Engineer: The target is a DKNYY domain-containing protein from Stenotrophomonas: MKHCRRGDQLQGVPEDPLYAVDDGNVYCDGKPLPGVDRASWRLLGGYFSGDGSRVYHLERKLQRVDAATWRWLEGSWSRDATQLFTMHLVGKDAGVRALHGFE

The starting antibody Fv, numbered sequentially along each chain, is: VH: EVKLQESGGGLVQPGGSLKLSCATSGFTFSEYSMYWVRQTPEKRLEWVAYILPDVDITYYPDTVKGRFTISRDNAKNTLYLQMSRLKSEDTAMYYCARSQRGVPFYYWGQGTTVTVSS VL: DIVLTQSPSSLSASLGDTITITCHASQNIYRGLSWYQQKPGNIPKLLIYKASSLQTGVPSRFSGSGSGTGFTLTISSLQPEDIATYYCQQYFYEPRTFGGGTKLEIK

Predicted complex (target, then binder):
């Protein structure tokens, strides 16, 4: 079992051991969440997480999301006031992205 | 208490059509994703459709795409599955299911049997 | 589509045994895996979600483990009421898919 000692290095997240944190960063499956504010970061369900300004699915930041209105729907589906987001399943570029035309 | 009750199953000939209903109570129906799942006579479980709560988004596996249509009536708290061009392979017990905490099949109905046979 | 391969397809065990059932995913599903129990004549019942979280009301002799592609359901101190078919189910990717089931019998 991989654990980091409290208060010095990488520390596992109890709610989901896929995630780990240190003083300044958050990691999912060993990959850092780019630009995350460690202090305000929290899990949001469905492997979504955020810091009030940014929303991530796994280690990938959702592009052009309105974090203030964002909410999780189901699985990889989520939305903000103007956009619907889901997993893009094509090839090597799989990831959660906005789906056009649903506003 | 969450309740899901399917109805509308029966015997139908190949190529025929059938519409299943799932009456729900005990939760705010319009806020949840809903699913249809079937169990074949060989006891295999197969997902056959889902519908999201807030948007007109539905999804189907290739085995039923173009033949099955999931829909919901939020005013009646009822989920539907319209099945067309039925095949013998569609013979199964059909369950409706509701998600919770991101688990798609958290609550299950009692099922309704569809038999496609000459 | 994610293929889930369960092993074994059937299993016979004695009361009090500890048994394990495995579920292999064809690609990384992280911890998006659940286990269901279906007793003869009954509907499926959720046992475990998120690979290892025990559903309320499920006896603690059931446990789940794993992440990525390899997952295990363990039943300790096997009881007569554990006669059932067990299914794994992944919900990380669309479409949602099930394993083929493992039929457990008590000899």
């Amino acid at each position: 079992m991989k654990h980091c000692r409290r208060g010095d290095q990488l520390q596992g997240v109890p709610e989901d051991p896929l995630y780990a944190v240190d003083d300044g960063n958050v990691y999912c499956d060993g990959k850092p969440l780019p630009g995350v504010d460690r202090a305000s970061w929290r899990l949001l369900g469905g492997y979504f997480s955020g810091d009030g300004s940014r929303v991530y699915h796994l280690e990938r930041k959702l592009q052009r999301v309105d974090a203030a209105t964002w909410r999780w729907l189901e699985g990889s589906w989520s939305r903000d006031a103007t956009q619907l987001f889901t997993m893009h399943l094509v090839g090597k570029d799989a990831g959660v992205r906005a789906l056009h035309g649903f506003e | 208490e969450v309740k899901l009750q399917e109805s509308g199953g029966g015997l139908v000939q190949p190529g025929g059509s059938l519409k299943l209903s799932c009456a729900t109570s005990g939760f705010t129906f319009s806020e949840y994703s809903m699913y249809w799942v079937r169990q074949t006579p060989e006891k295999r479980l197969e997902w056959v459709a889902y519908i999201l709560p807030d948007v007109d988004i539905t999804y189907y596996p290739d085995t039923v795409k173009g033949r099955f249509t999931i829909s919901r009536d939020n005013a009646k708290n009822t989920l539907y599955l319209q099945m067309s061009r039925l095949k013998s392979e569609d013979t199964a017990m059909y369950y409706c299911a509701r998600s919770q905490r991101g688990v798609p099949f958290y609550y299950w109905g009692q099922g309704t049997t569809v038999t496609v046979s000459s | 589509d994610i293929v889930l391969t369960q092993s074994p397809s059937s299993l016979s065990a004695s009361l009090g045994d500890t048994i394990t059932i495995t579920c292999h995913a064809s690609q990384n599903i992280y911890r998006g895996l659940s286990w269901y129990q279906q007793k003869p004549g009954n509907i499926p019942k959720l046992l475990i979600y998120k690979a290892s979280s025990l559903q309320t009301g499920v006896p603690s002799r059931f446990s789940g483990s794993g992440s990525g592609t390899g997952f295990t359901l363990t039943i300790s101190s096997l009881q007569p009421e554990d006669i059932a078919t067990y299914y794994c189910q992944q919900y990380f990717y669309e479409p949602r898919t099930f394993g083929g089931g493992t039929k457990l019998e008590i000899k």

Analyst: Every structure and binding outcome here comes from computation, not from measurement.

Engineer: What happens with light R31L and light Y93F?

Analyst: Predicted binding is essentially unchanged, so the starting design remains the baseline. Light Leu31 still rests against target Pro17 but gives up arginine's salt bridge to target Asp16 and a backbone hydrogen bond with target Tyr47. Light Phe93 touches target Leu89 just as tyrosine does. Those polar links look dispensable, at least in this pairing.

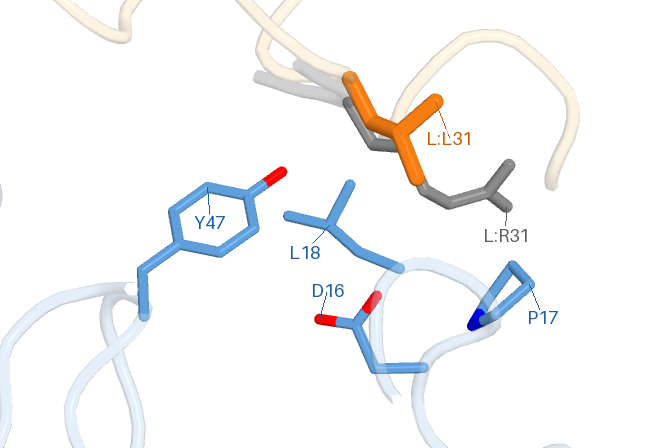
Light R31L near target Asp16, Pro17 and Tyr47, with the old side chain gray, the new one orange and target residues blue. Throughout, dashed lines are the polar contacts of just the one model drawn; a bond that most other predictions lack is treated as absent in the text.

Engineer: And light E94P?

Analyst: The modelled interaction gets weaker, and the baseline stands. Light Glu94 only grazes target Leu89, whereas proline lies against target Gly75 and Trp77. However, the pose shifts, and while some contacts form elsewhere, others go, including heavy Ile57 against target Trp77. Proline restricts the backbone, which may be awkward in this version of the loop.

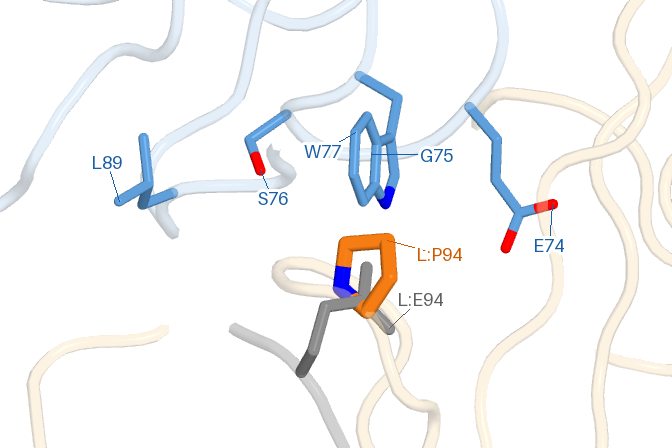
Light E94P with target Gly75, Trp77 and Leu89.

Engineer: How does heavy D54E with light Y91D fare?

Analyst: This candidate is predicted to boost binding and becomes the baseline. Heavy Glu54 keeps the salt bridge to target Arg71 with a longer side chain, while light position 91 has no consistent contact either way. Elsewhere, light Lys50 pairs with target Asp16 and light Tyr93 reaches target Met87, though heavy Ser99 loses its hydrogen bond to target Glu74. Neither substitution can be credited alone.

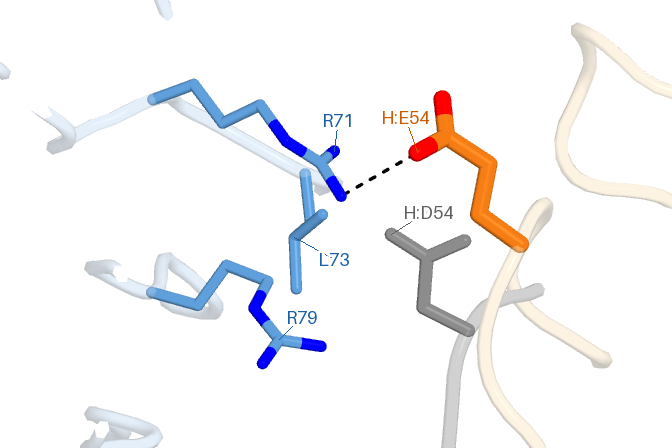
Heavy D54E beside target Arg71, Leu73 and Arg79.

Engineer: What about heavy G102Q with light R31E?

Analyst: Together they are predicted to diminish binding, so neither is kept. Heavy Gln102 settles against target Gly46 and Trp72, where glycine makes scant contact. But light position 31 stops touching target Pro17 and Leu18 and now puts a negative charge near target Asp16. Repulsion is a plausible cause, since neutral leucine is tolerated there, though the heavy substitution could contribute.

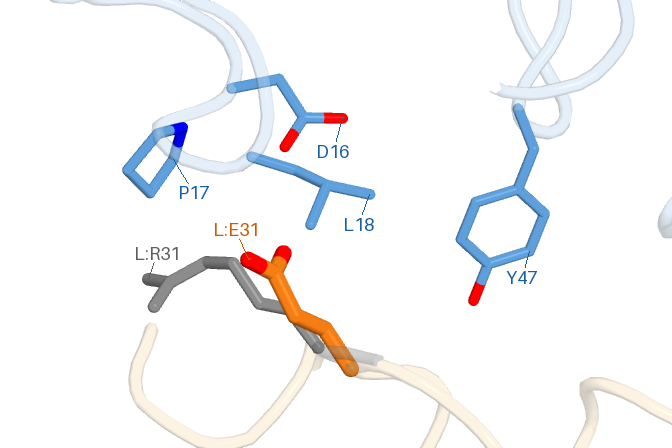
Light R31E near target Asp16, Pro17 and Leu18.

Engineer: Take light K50N and light F92Y.

Analyst: The modelled interaction gets much weaker, and both are dropped. Light Asn50 cannot replace lysine's salt bridge to target Asp16. Light Tyr92 keeps target His57, Leu58 and Met87 but loses target Tyr47. The missing charge pair, an added hydroxyl in a largely nonpolar patch, or both could be responsible.

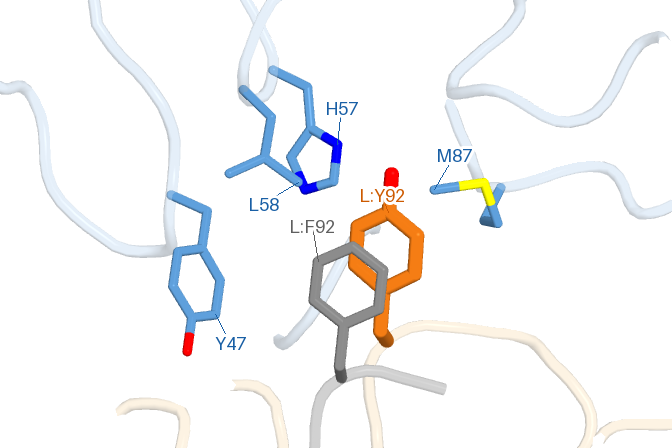
Light F92Y among target Tyr47, His57, Leu58 and Met87.

Engineer: What comes of heavy S33D with light Y93P?

Analyst: They are predicted to diminish binding sharply, so the baseline holds. Heavy Ser33 hydrogen-bonds to target Glu74, while aspartate loses that bond and sets one acid against another. Light Pro93 retains target Met87 but not Leu89, and it also constrains the loop. Either could account for the drop.

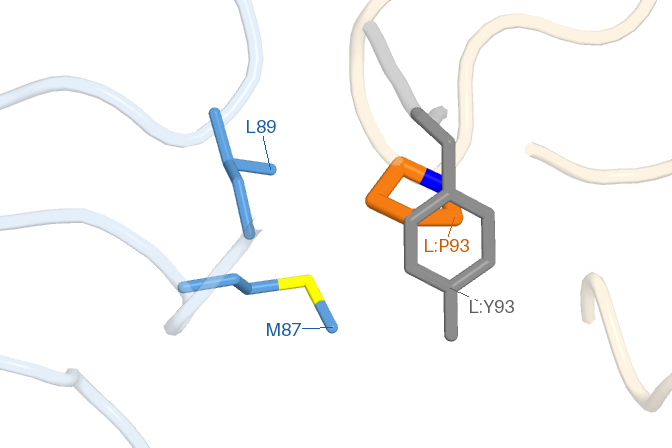
Light Y93P beside target Met87 and Leu89.

Engineer: And light F92L by itself?

Analyst: The modelled interaction gets stronger, making this the baseline. Light Leu92 keeps target Tyr47 and Leu58, lets go of target His57 and Met87, and gains a backbone hydrogen bond with target Ser76. Heavy Ser99 also regains its bond to target Glu74. A smaller hydrophobic side chain may let the loop seat better than an aromatic ring does.

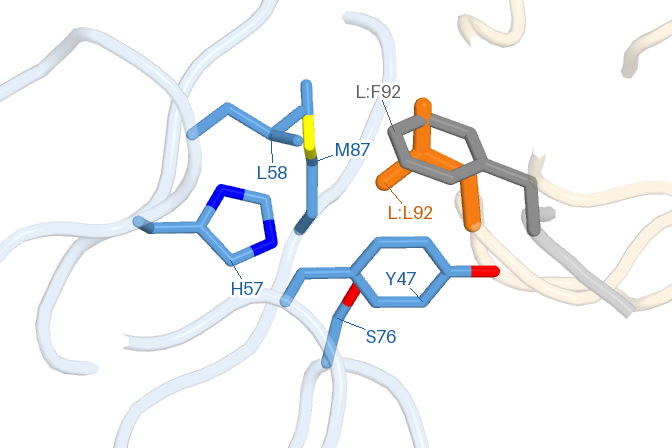
Light F92L with target Tyr47, His57, Leu58, Ser76 and Met87.

Engineer: What do light Y93S and light E94P do together?

Analyst: The pair is predicted to diminish binding and is set aside. In this baseline, light Tyr93 covers target Met87, His88, Leu89 and Ala94, and serine keeps only Leu89. Light Glu94 now hydrogen-bonds to target Trp77 and pairs backbone to backbone with target Met87, whereas proline holds no lasting contact. Stripping two neighboring positions probably loosens the loop's grip.

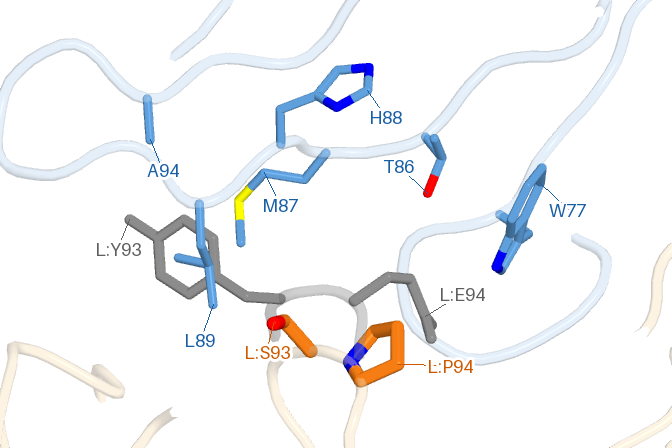
Light Y93S and E94P near target Trp77, Met87, His88, Leu89 and Ala94.

Engineer: How about heavy Q100D?

Analyst: The modelled interaction holds about level, and the baseline stays. Neither glutamine nor aspartate makes persistent contact with the target here, which probably explains why the added charge matters so little.

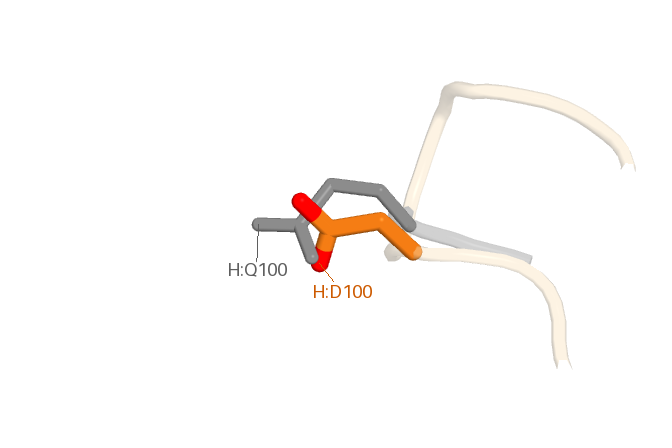
Heavy Q100D, with no target residue close enough to be drawn.

Engineer: Consider light Y30F with light Y93N.

Analyst: This candidate is predicted to diminish binding and is not adopted. Light Phe30 still meets target Leu18, Asp29 and Leu58, but without the hydroxyl it loses the hydrogen bond to target Glu59. Light Asn93 only brushes the target Met87 to Leu89 stretch that tyrosine covers, and the pose shifts. Both losses are plausible causes.

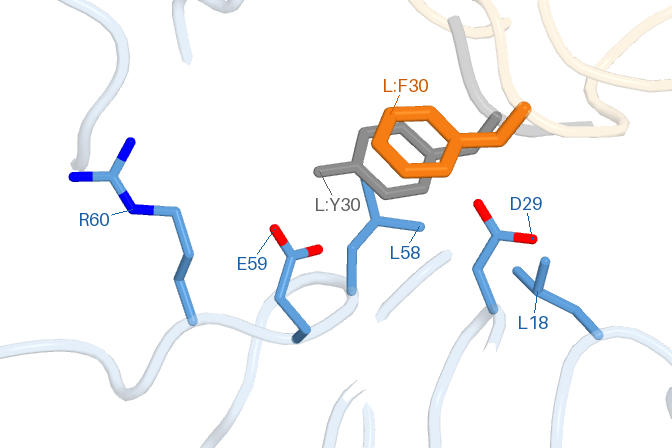
Light Y30F among target Leu18, Asp29, Leu58 and Glu59.

Engineer: What is the effect of heavy Y35R with heavy R101M?

Analyst: Predicted binding hardly moves, so the baseline is retained. Heavy Arg35 forms a salt bridge to target Glu74 in place of tyrosine's hydrogen bond and packing. Heavy Met101 leans on target Trp72 as arginine does. Each seems to trade one workable contact for another.

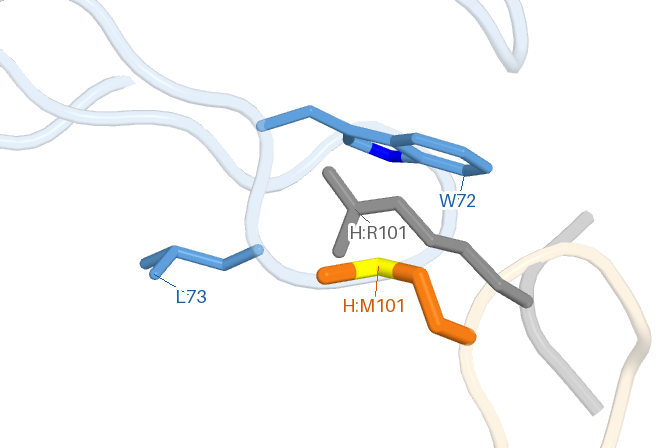
Heavy R101M beside target Trp72 and Leu73.

Engineer: And heavy S33P?

Analyst: The modelled interaction is about as strong as before, and serine stays. Heavy Pro33 nestles against target Glu74 instead of hydrogen-bonding to it. Heavy Ser99 loses its bond to that glutamate too, while heavy Tyr50 gains one to target Trp77. Serine's hydrogen bond appears replaceable.

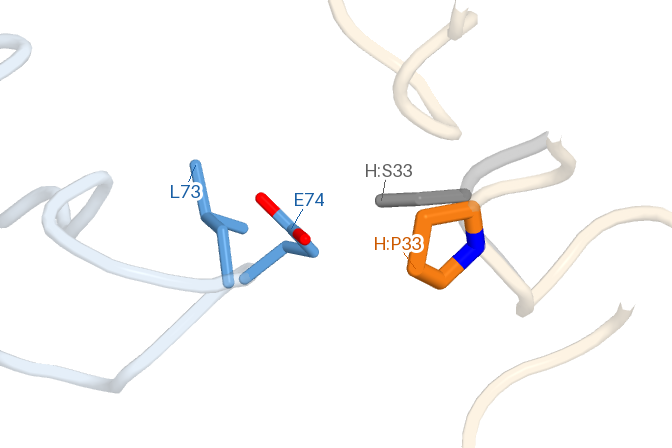
Heavy S33P beside target Leu73 and Glu74.

Engineer: What about heavy S33H?

Analyst: Here the modelled interaction gets weaker, so serine stays again. Histidine also swaps the hydrogen bond for packing against target Glu74, but proline does that without penalty, so the ring's bulk is a likelier problem. Light Leu92 also loses its backbone bond with target Ser76, suggesting the disturbance spreads.

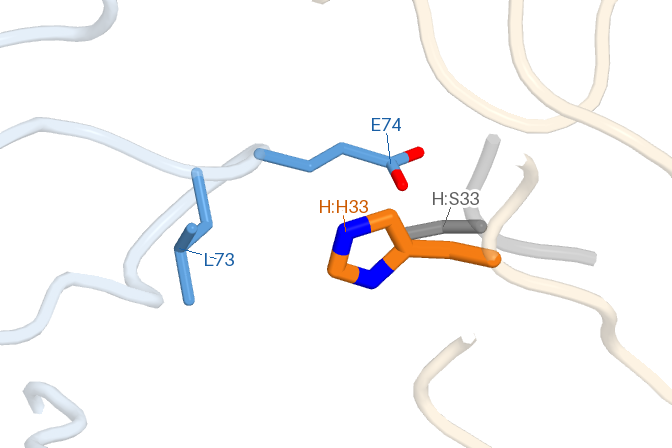
Heavy S33H beside target Leu73 and Glu74.

Engineer: How do heavy S33N and heavy E54W compare?

Analyst: They leave predicted binding much the same and are not carried forward. Heavy Asn33 preserves the hydrogen bond to target Glu74 and adds packing. Heavy Trp54 gives up the salt bridge to target Arg71 but lies against that residue and target Leu73 and Phe102. A broad ring may compensate for the lost charge pair.

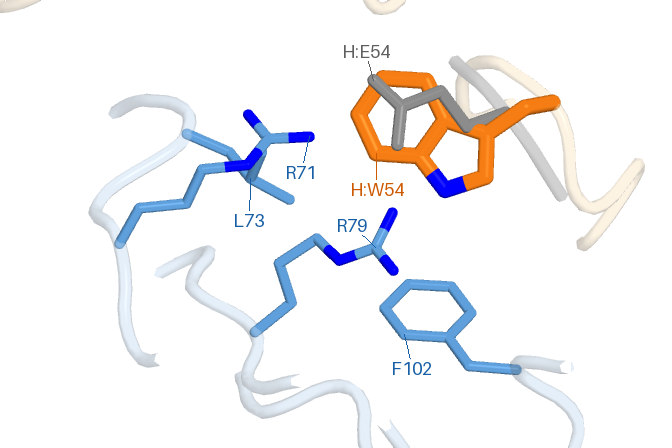
Heavy E54W near target Arg71, Leu73 and Phe102, with the old binder laid onto the new pose.

Engineer: Take light Q27L with light E94Y.

Analyst: There is no appreciable change in predicted binding, and the baseline holds. Light Leu27 loses glutamine's contact with target Leu89. Light Tyr94 still touches target Trp77 but lacks the hydrogen bonds to that residue and target Met87. Those bonds seem not to be essential, perhaps because packing on the tryptophan remains.

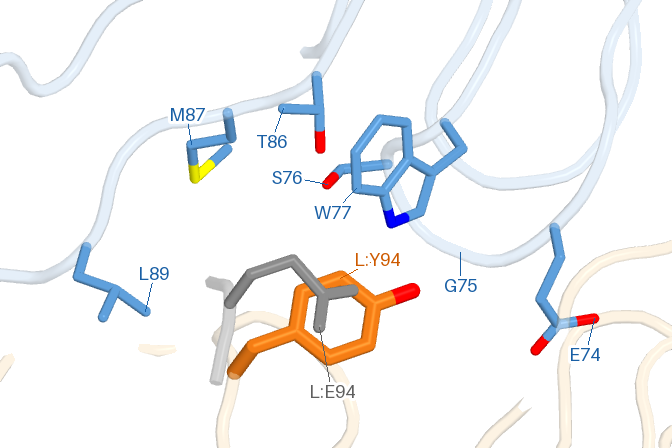
Light E94Y near target Trp77, Met87 and Leu89.

Engineer: What does heavy Y50W do?

Analyst: The modelled interaction stays comparable, so tyrosine is kept. Heavy Trp50 maintains contact with target Trp77 and adds packing and a hydrogen bond to target Glu74. Meanwhile, heavy Leu52 comes off target Trp77 and heavy Arg101 off target Trp72, so the gains and losses may cancel.

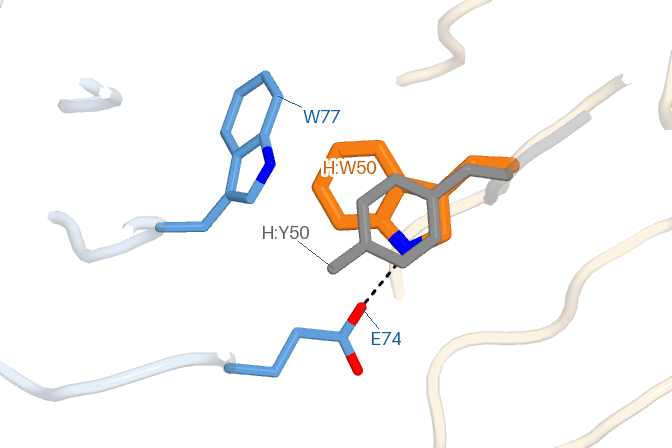
Heavy Y50W with target Glu74 and Trp77.

Engineer: And light E94P with light P95S?

Analyst: This pair is predicted to boost binding and becomes the baseline. Light Pro94 trades hydrogen bonds for packing against target Trp77 and Met87, while light position 95 has no regular contact before or after. Heavy Tyr50 gains a hydrogen bond to target Trp77, although light Arg96 loses its salt bridge to target Glu74. Both earlier candidates with light Pro94 retain light Pro95, so moving the proline may suit the loop better than having two in a row. Serine's own contribution is not isolated.

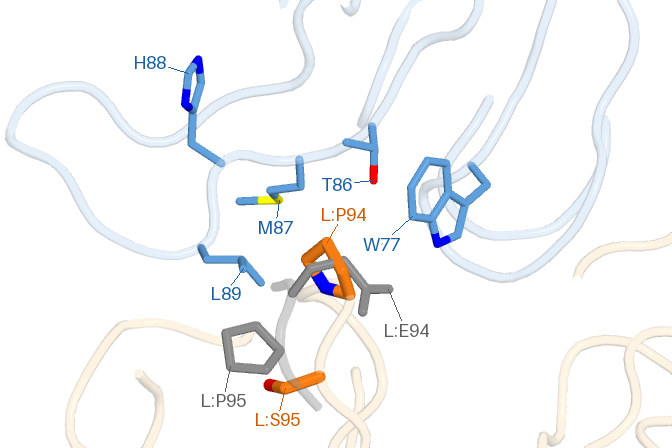
Light E94P and P95S near target Trp77, Met87 and Leu89.

Engineer: What about heavy S33P with heavy R101G?

Analyst: Predicted binding is little altered, and neither is kept. Heavy Pro33 again touches target Glu74 without a hydrogen bond, and heavy Ser99 loses its own. Heavy Arg101 only skims target Trp72 in this baseline, as does glycine, so removing that side chain probably costs little.

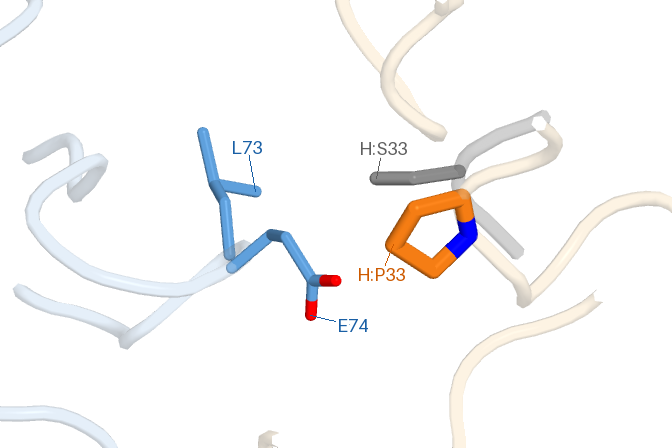
Heavy S33P next to target Leu73 and Glu74.

Engineer: Which design comes out best overall?

Analyst: The one carrying heavy D54E and light Y91D, F92L, E94P and P95S. Its modelled interaction is far stronger than the starting design's, and the interface is confidently predicted.

Its sequence is: VH: EVKLQESGGGLVQPGGSLKLSCATSGFTFSEYSMYWVRQTPEKRLEWVAYILPEVDITYYPDTVKGRFTISRDNAKNTLYLQMSRLKSEDTAMYYCARSQRGVPFYYWGQGTTVTVSS VL: DIVLTQSPSSLSASLGDTITITCHASQNIYRGLSWYQQKPGNIPKLLIYKASSLQTGVPSRFSGSGSGTGFTLTISSLQPEDIATYYCQQDLYPSRTFGGGTKLEIK

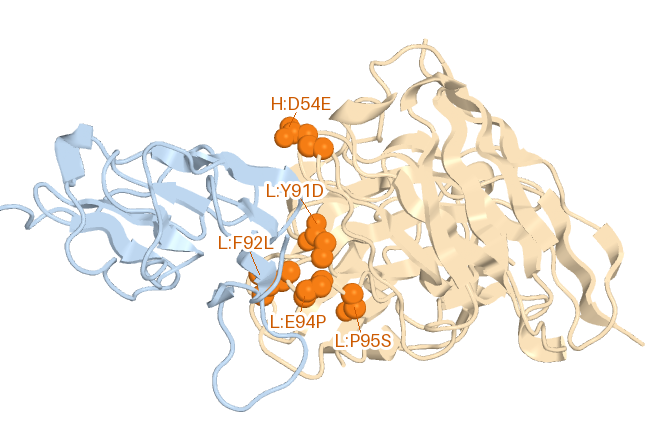
The final complex, with the target pale blue, the binder pale orange and side chains that differ from the start as orange spheres.

Engineer: So what does this target want from a binder?

Analyst: On the heavy chain, the predictions favor hydrogen-bond donors around target Glu74, supplied by Ser33, Tyr35 and Ser99, though heavy position 33 also accepts proline or asparagine. Target Trp77 takes aromatic and aliphatic cover from heavy Tyr50, Leu52, Ile57 and Tyr59. Heavy Glu54 pairs with target Arg71, where tryptophan also appears workable.

On the light chain, they favor leucine over an aromatic at position 92, against target Tyr47 and Leu58, and an aromatic at 93 along target Met87 to Leu89. Light Tyr30 offers both a ring and a hydroxyl to the target patch around Leu58 and Glu59, and light Asp91 ends up hydrogen-bonded to target Tyr47. Light Pro94 suits target Trp77 and Met87 when followed by serine.

The predictions argue against histidine at heavy 33 and consecutive prolines at light 94 and 95. More tentatively, because the evidence comes from paired substitutions, they disfavor acids facing target Asp16 or Glu74, losing light Lys50, and shrinking light Tyr93.